The target is a bacterial aminoglycoside 3'-phosphotransferase, an enzyme that inactivates aminoglycoside antibiotics by phosphorylating them. Its site is a patch of helices and loops, rich in acidic residues, and the binder is a nanobody.

Target sequence: MTALPGANACDSNLPPETKVTLIAKALSALHAARVETCPFDESLDRSIARAKENAAQGRVDESQFDERNIGRSSASLLRSLVRSRPSTQDLVVTHGDACLPNFILDDEQFSGLVDCARVGVADRYRDLALACRSIEYDLGEEWVTPFLQAYGIGRPDRQRLAFYRLLDEFF

Starting nanobody: QVQLQESGGGLVQPGGSLRLSCAASGFTLSRYHMRWYRQAPGEEREFVAFIRGRTGRTNYADSVKGRFTISRDNGKNTLYLQMNSLKPEDTAVYFCVASLEPKTNSWGQGTQVTVSS

In silico complex, binder last:
Amino acid sequence: MTALPGANACDSNLPPETKVTLIAKALSALHAARVETCPFDESLDRSIARAKENAAQGRVDESQFDERNIGRSSASLLRSLVRSRPSTQDLVVTHGDACLPNFILDDEQFSGLVDCARVGVADRYRDLALACRSIEYDLGEEWVTPFLQAYGIGRPDRQRLAFYRLLDEFF
Amino acid sequence: QVQLQESGGGLVQPGGSLRLSCAASGFTLSRYHMRWYRQAPGEEREFVAFIRGRTGRTNYADSVKGRFTISRDNGKNTLYLQMNSLKPEDTAVYFCVASLEPKTNSWGQGTQVTVSS
Repeated sequence: MTALPGANACDSNLPPETKVTLIAKALSALHAARVETCPFDESLDRSIARAKENAAQGRVDESQFDERNIGRSSASLLRSLVRSRPSTQDLVVTHGDACLPNFILDDEQFSGLVDCARVGVADRYRDLALACRSIEYDLGEEWVTPFLQAYGIGRPDRQRLAFYRLLDEFF
Repeated sequence: QVQLQESGGGLVQPGGSLRLSCAASGFTLSRYHMRWYRQAPGEEREFVAFIRGRTGRTNYADSVKGRFTISRDNGKNTLYLQMNSLKPEDTAVYFCVASLEPKTNSWGQGTQVTVSS
């Protein structure tokens, strides 16, 4: 296996505006891939069923919860997840763990994605929610809107962002 | 390699104060989100305090609000927990926790705090 040239987006010395533009382009390209080329189903029903299974089998580590969910139980979060389930999906090929450490950048260009074990067909917000979370943590909340605009979303669906961010807690 | 070493624990009377330190090595503390957790014998780990790496914004468990203060000295690469008005129920092993991303926590070894008459 040949290492990709460059550094992950967290360790790159690039300005934040360049980072969010490159990440948006990378996800736009991934999400434009033909869904029939991806055999993995990560749609809503599948993902919620897996979240329920993980909670029931004790595989959810509550001490690892995001700052928004600190102090809540996995049972409480699961009830919130089910109640907030989106009614529709915009299915694309998704990465499934679209955080900044998984984007490799080289000299102001996107070099590649790593840690692709969670790839599957799902709503594009599966990736957008995690990218927004990662941008907020590493670059600052002010870069979330520029990222979404560079991706092509002027009016983000905040309920979907919240849902997919919450869904990740179970994995 | 992320390495965390807690210190400053000990035995203190109710109403007393302690300051815990967490020396960080192998990473720049200000890039990481930092937390204190605690665990009493036979209990699950309990969130105590959080400081966001980039902004320094803090958050606390309800049980410690107004009594505990999380802080850091980025020049010394050290996290602190100032604990005032200590109660017997604060008795626990206190852990320093670091993460760059959610769900990627690295834990220290812990330092014992005992609040007893």

Numbering is sequential along each chain and follows no antibody scheme. The site includes the target's stretch from E62 to I70, a helical segment around Y137, and P101, D168 and E169. All structures and effects here come from comparing computed models, and none has been measured. Each variant is judged against the template, the best design so far.

The first variant is H33N, in CDR1, where the histidine rests against the target's Y137. The edit is predicted to be neutral. The model cannot place this variant with confidence, so what the asparagine touches is unknown, and the template stays as it is.

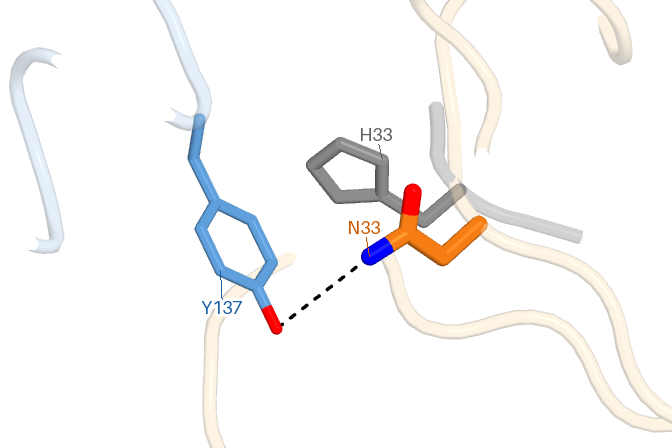
H33N beside the target's Y137, with the old side chain in gray, the new one in orange and target residues in blue. Throughout, dashed lines are the polar contacts of just the one model drawn; some don't hold up in repeat predictions, and the text doesn't count them.

E101T alters a CDR3 glutamate that lies against the target's P101 and S134 and hydrogen bonds to the serine. Predicted affinity falls. No reliable pose emerges, though a short, branched threonine may be unable to reach as the glutamate does.

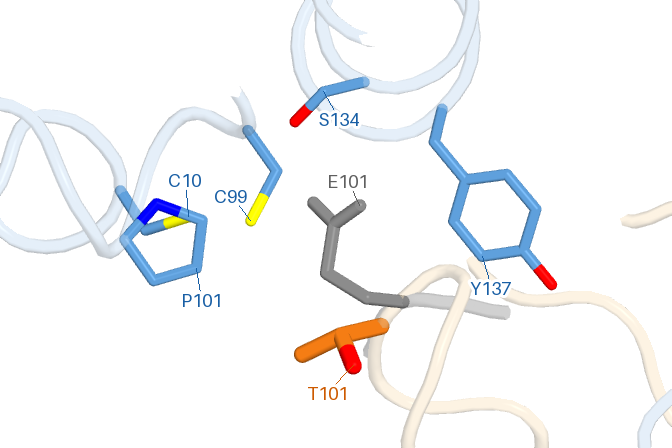
E101T with the target's C10, C99, P101, S134 and Y137.

In CDR2, R52E reverses the charge of an arginine that forms salt bridges with the target's E67 and E136. Predicted affinity rises, and R52E enters the template. The new glutamate has no stable partner, while the binder's E101 loses its packing on the target's S134 and sits near the like-charged D138. These contacts do not explain the gain, but they show that a modelled salt bridge need not be worth keeping.

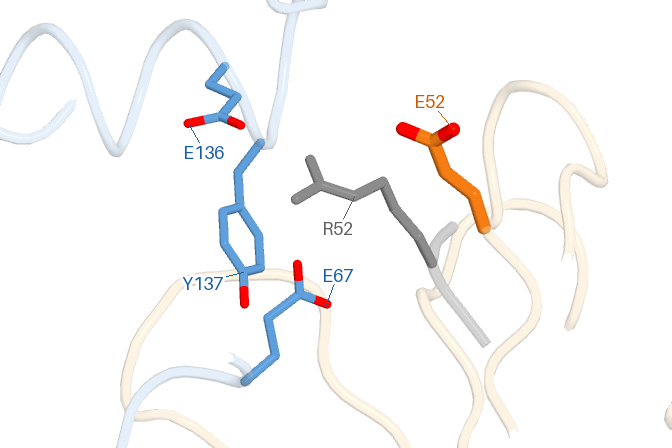
R52E with the target's E67, E136 and Y137.

E101T is tried on this new template, where the glutamate touches the target's P101 and lies close to D138. The variant scores far below the template. Again its pose is uncertain. Removing a negative charge beside an aspartate might seem sensible, but whatever the glutamate contributes apparently outweighs that repulsion.

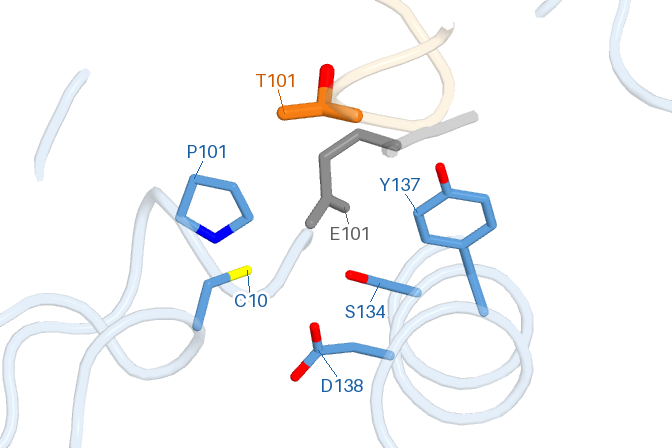
E101T with the target's C10, P101, S134, Y137 and D138.

F50L replaces a CDR2 phenylalanine that only grazes the target's E67. Predicted affinity is about the same, and the edit is not kept. Leucine brushes E67 just as lightly, which suggests that the aromatic ring adds little in this pose.

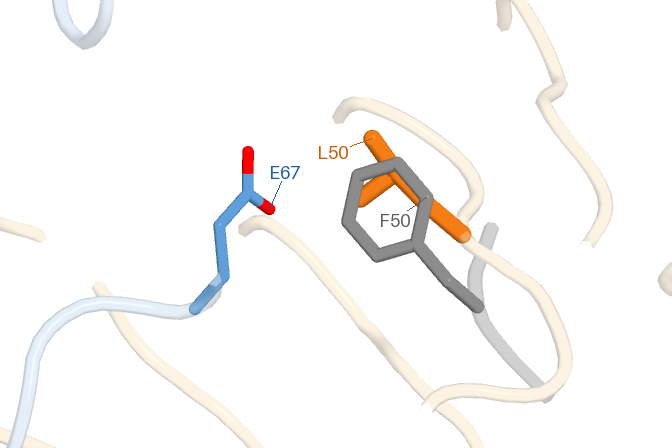
F50L with the target's E67.

E101K puts a positive charge in place of the glutamate that sits against the target's P101 and near D138. The edit is predicted to be strongly deleterious. Lysine could in principle pair with D138, but the model finds no convincing arrangement for the complex. Simple charge matching seems a poor guide at this position.

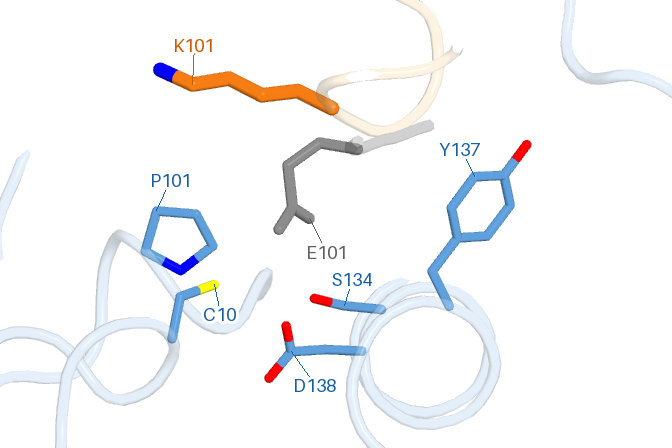
E101K overlaid on the template's pose, with the target's C10, P101, S134, Y137 and D138.

Next door in CDR3, P102G removes a proline ring that lies against the target's R133 and Y137. Predicted affinity drops sharply. The pose is unresolved, so the cause can only be inferred: proline offers a compact nonpolar surface and restrains the backbone, and glycine does neither.

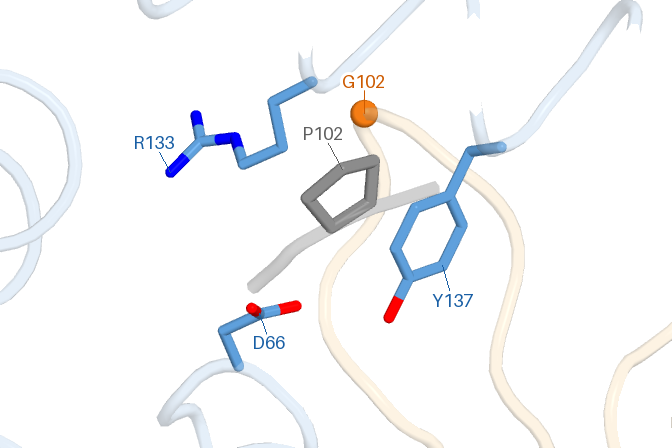
P102G overlaid on the template's pose, with the target's D66, R133 and Y137.

S99Y, also in CDR3, enlarges a serine that makes only glancing contact with the target's Y137. This variant scores far above the template and replaces it. The tyrosine packs against the target's Q64 and Y137, hydrogen bonds to the backbone of Q64, and bonds to Y137 through its own backbone.

CDR1 engages too: the binder's Y32 now touches Y137, while H33 meets E67 and gains a backbone hydrogen bond to Y137. The binder's R54 loses contact with L139, and its N105 gives up a backbone bond to Q64. The likely benefit is that a large ring with a polar tip fills underused space and links two parts of the site.

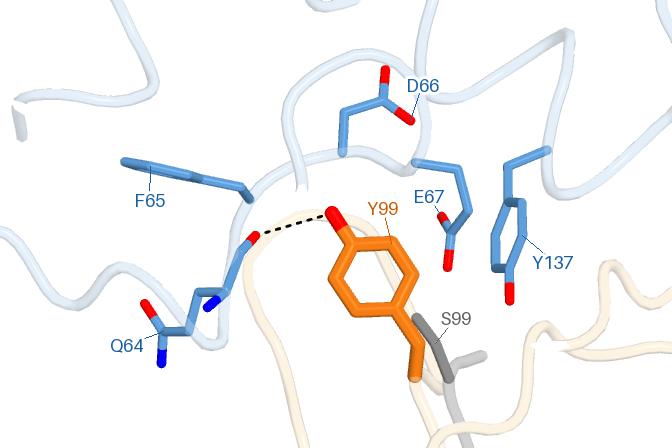
S99Y with the target's Q64, F65, D66, E67 and Y137.

Y32T shrinks the CDR1 tyrosine that now leans on the target's Y137. The edit is expected to hurt. Threonine holds no lasting contact, and the backbone hydrogen bonds from the binder's H33 and Y99 to Y137 disappear. New contacts elsewhere, including one from framework F47 to the target's G71, do not compensate. The ring at position 32 probably helps seat its neighbors around Y137.

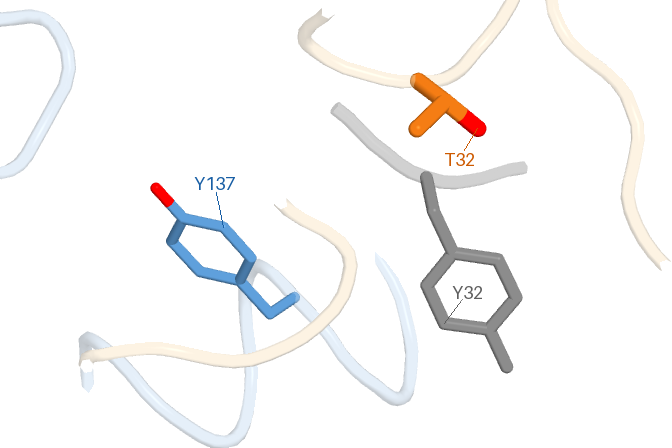
Y32T with the target's Y137.

P102M swaps the proline against the target's R133 and Y137 for a long, flexible, nonpolar side chain. Predicted affinity is much lower, and no dependable pose is found. Since both glycine and methionine fare badly, the position probably needs proline's particular shape or backbone restraint, which nonpolar bulk cannot supply.

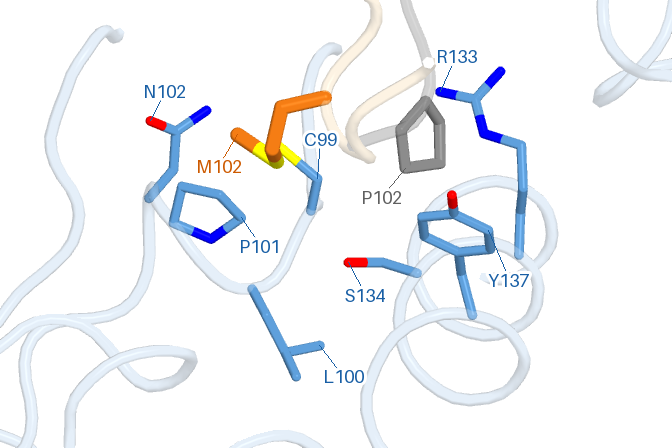
P102M overlaid on the template's pose, with the target's C99, L100, P101, N102, R133, S134 and Y137.

F50H changes the CDR2 phenylalanine, which in the current template rests on the target's E67 and I70. The predicted effect is neutral, so phenylalanine stays. Histidine keeps the same partners. Elsewhere, the binder's R35 and K103 lose salt bridges to E67 and D168, R31 bonds to the backbone of D138, and Y99 shifts its hydrogen bond from the backbone of Q64 to that of S63. These changes may roughly cancel.

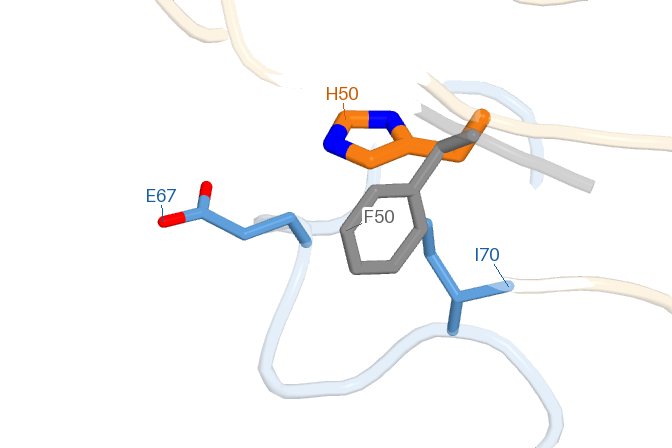
F50H with the target's E67 and I70.

H33F replaces the histidine that touches the target's E67 and Y137 and bonds to Y137 through its backbone. Predicted affinity falls steeply. Phenylalanine still packs on both residues, but the backbone bonds to Y137 from positions 33 and 99 are gone. So are the binder's Y32 contact with Y137 and its R35 salt bridge to E67. A slightly larger, wholly nonpolar ring seems to disturb this polar network.

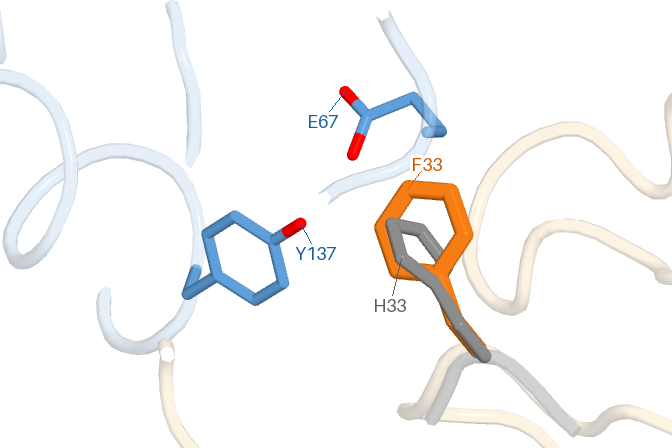
H33F with the target's E67 and Y137.

E101D keeps the charge but shortens the side chain lying against the target's P101 and near D138. The edit is expected to hurt badly. Aspartate touches the target's C99 and P101 and hydrogen bonds to S134, yet the binder's Y32 and H33 lose their packing and backbone bond to Y137, respectively. Reaching with a shorter side chain may shift the binder. Taken with threonine and lysine, this suggests that glutamate's length and chemistry matter together.

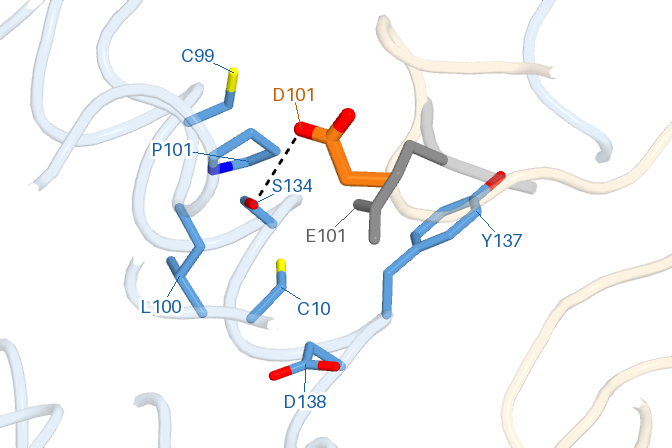
E101D with the target's C10, C99, L100, P101, S134, Y137 and D138.

R35L removes a CDR1 arginine that hydrogen bonds to the backbone of the target's S63 and F65 and forms a salt bridge with E67. The variant scores far below the template. Leucine reaches only I70, and the binder's Y99 and K103 lose their hydrogen bonds to Q64. Arginine's long, charged side chain, able to donate hydrogen bonds in several directions, probably anchors this whole stretch of the target.

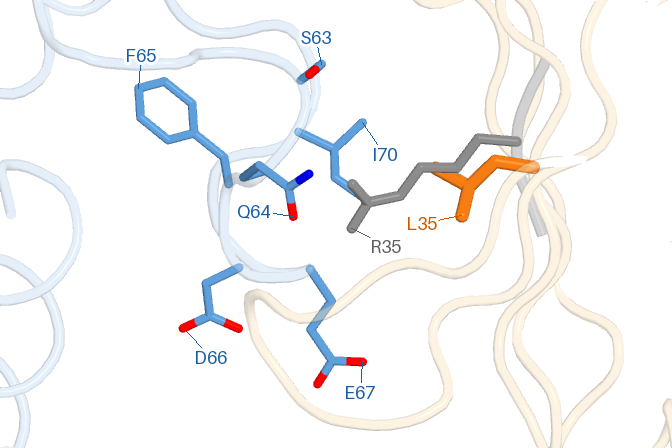
R35L with the target's S63, Q64, F65, D66, E67 and I70.

R57K exchanges one basic residue for another at a CDR2 position with no persistent target contact. Predicted affinity is essentially unchanged, and arginine is retained. Lysine finds no partner either, as might be expected of a conservative edit outside the contact surface. A new bond from the binder's R31 to the backbone of D138 brings no evident gain.

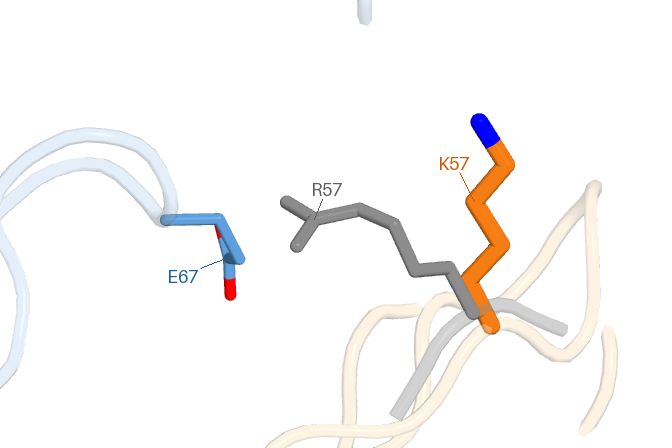
R57K with the target's E67.

H33N is tried again, now that the histidine touches the target's E67 as well as Y137 and bonds to Y137 through its backbone. Predicted affinity is higher, and the edit joins the template. Asparagine keeps those contacts and adds a hydrogen bond to E67. Its small amide probably suits a polar spot that phenylalanine disrupts.

The same edit is predicted to be neutral on the starting design, where position 33 does not touch E67. That contact arrives with S99Y, so an edit can be worth revisiting once its surroundings change.

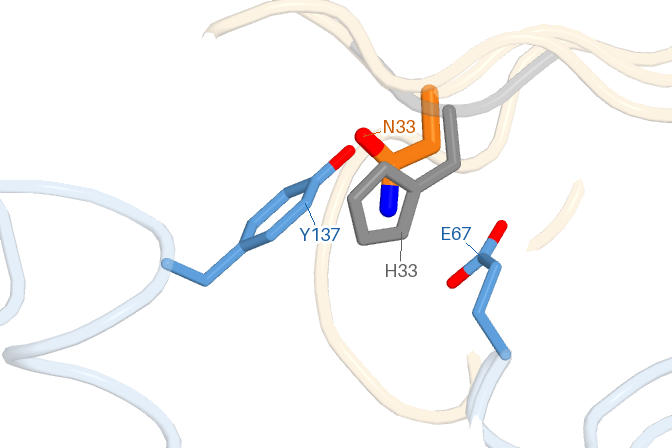
H33N with the target's E67 and Y137.

The best design overall carries R52E, S99Y and H33N. Its predicted affinity is far above that of the starting nanobody, and its interface is modelled with confidence.

Final nanobody: QVQLQESGGGLVQPGGSLRLSCAASGFTLSRYNMRWYRQAPGEEREFVAFIEGRTGRTNYADSVKGRFTISRDNGKNTLYLQMNSLKPEDTAVYFCVAYLEPKTNSWGQGTQVTVSS

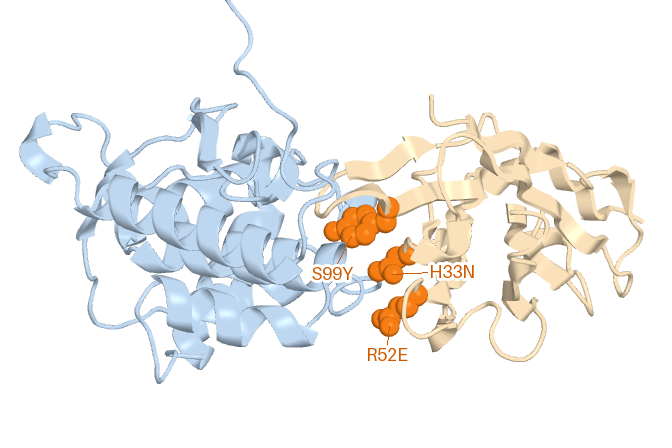
The final complex, with the target in pale blue, the binder in pale orange and the side chains that differ from the start as orange spheres.

The predictions favor a binder that surrounds the target's Y137 while holding the stretch from S63 to E67. On the binder, that means tyrosine at 99 to link the two, tyrosine at 32 to pack on Y137, a small polar asparagine at 33 to bond with E67, and arginine at 35 for E67 and the nearby backbone. CDR3 is favored with glutamate at 101, despite the target's neighboring D138, and proline at 102. The binder's Y37, F47, R54, K103, N105 and W107 complete the modelled interface, though none is tested by an edit.

Positions 50 and 57 appear tolerant of the substitutions tried, and glutamate is preferred to arginine at 52 for reasons the contacts leave open. The models argue against nonpolar replacements at 33 or 35, shrinking the side chain at 32, disturbing E101 or P102, and assuming that positive charge must help because the site is acidic.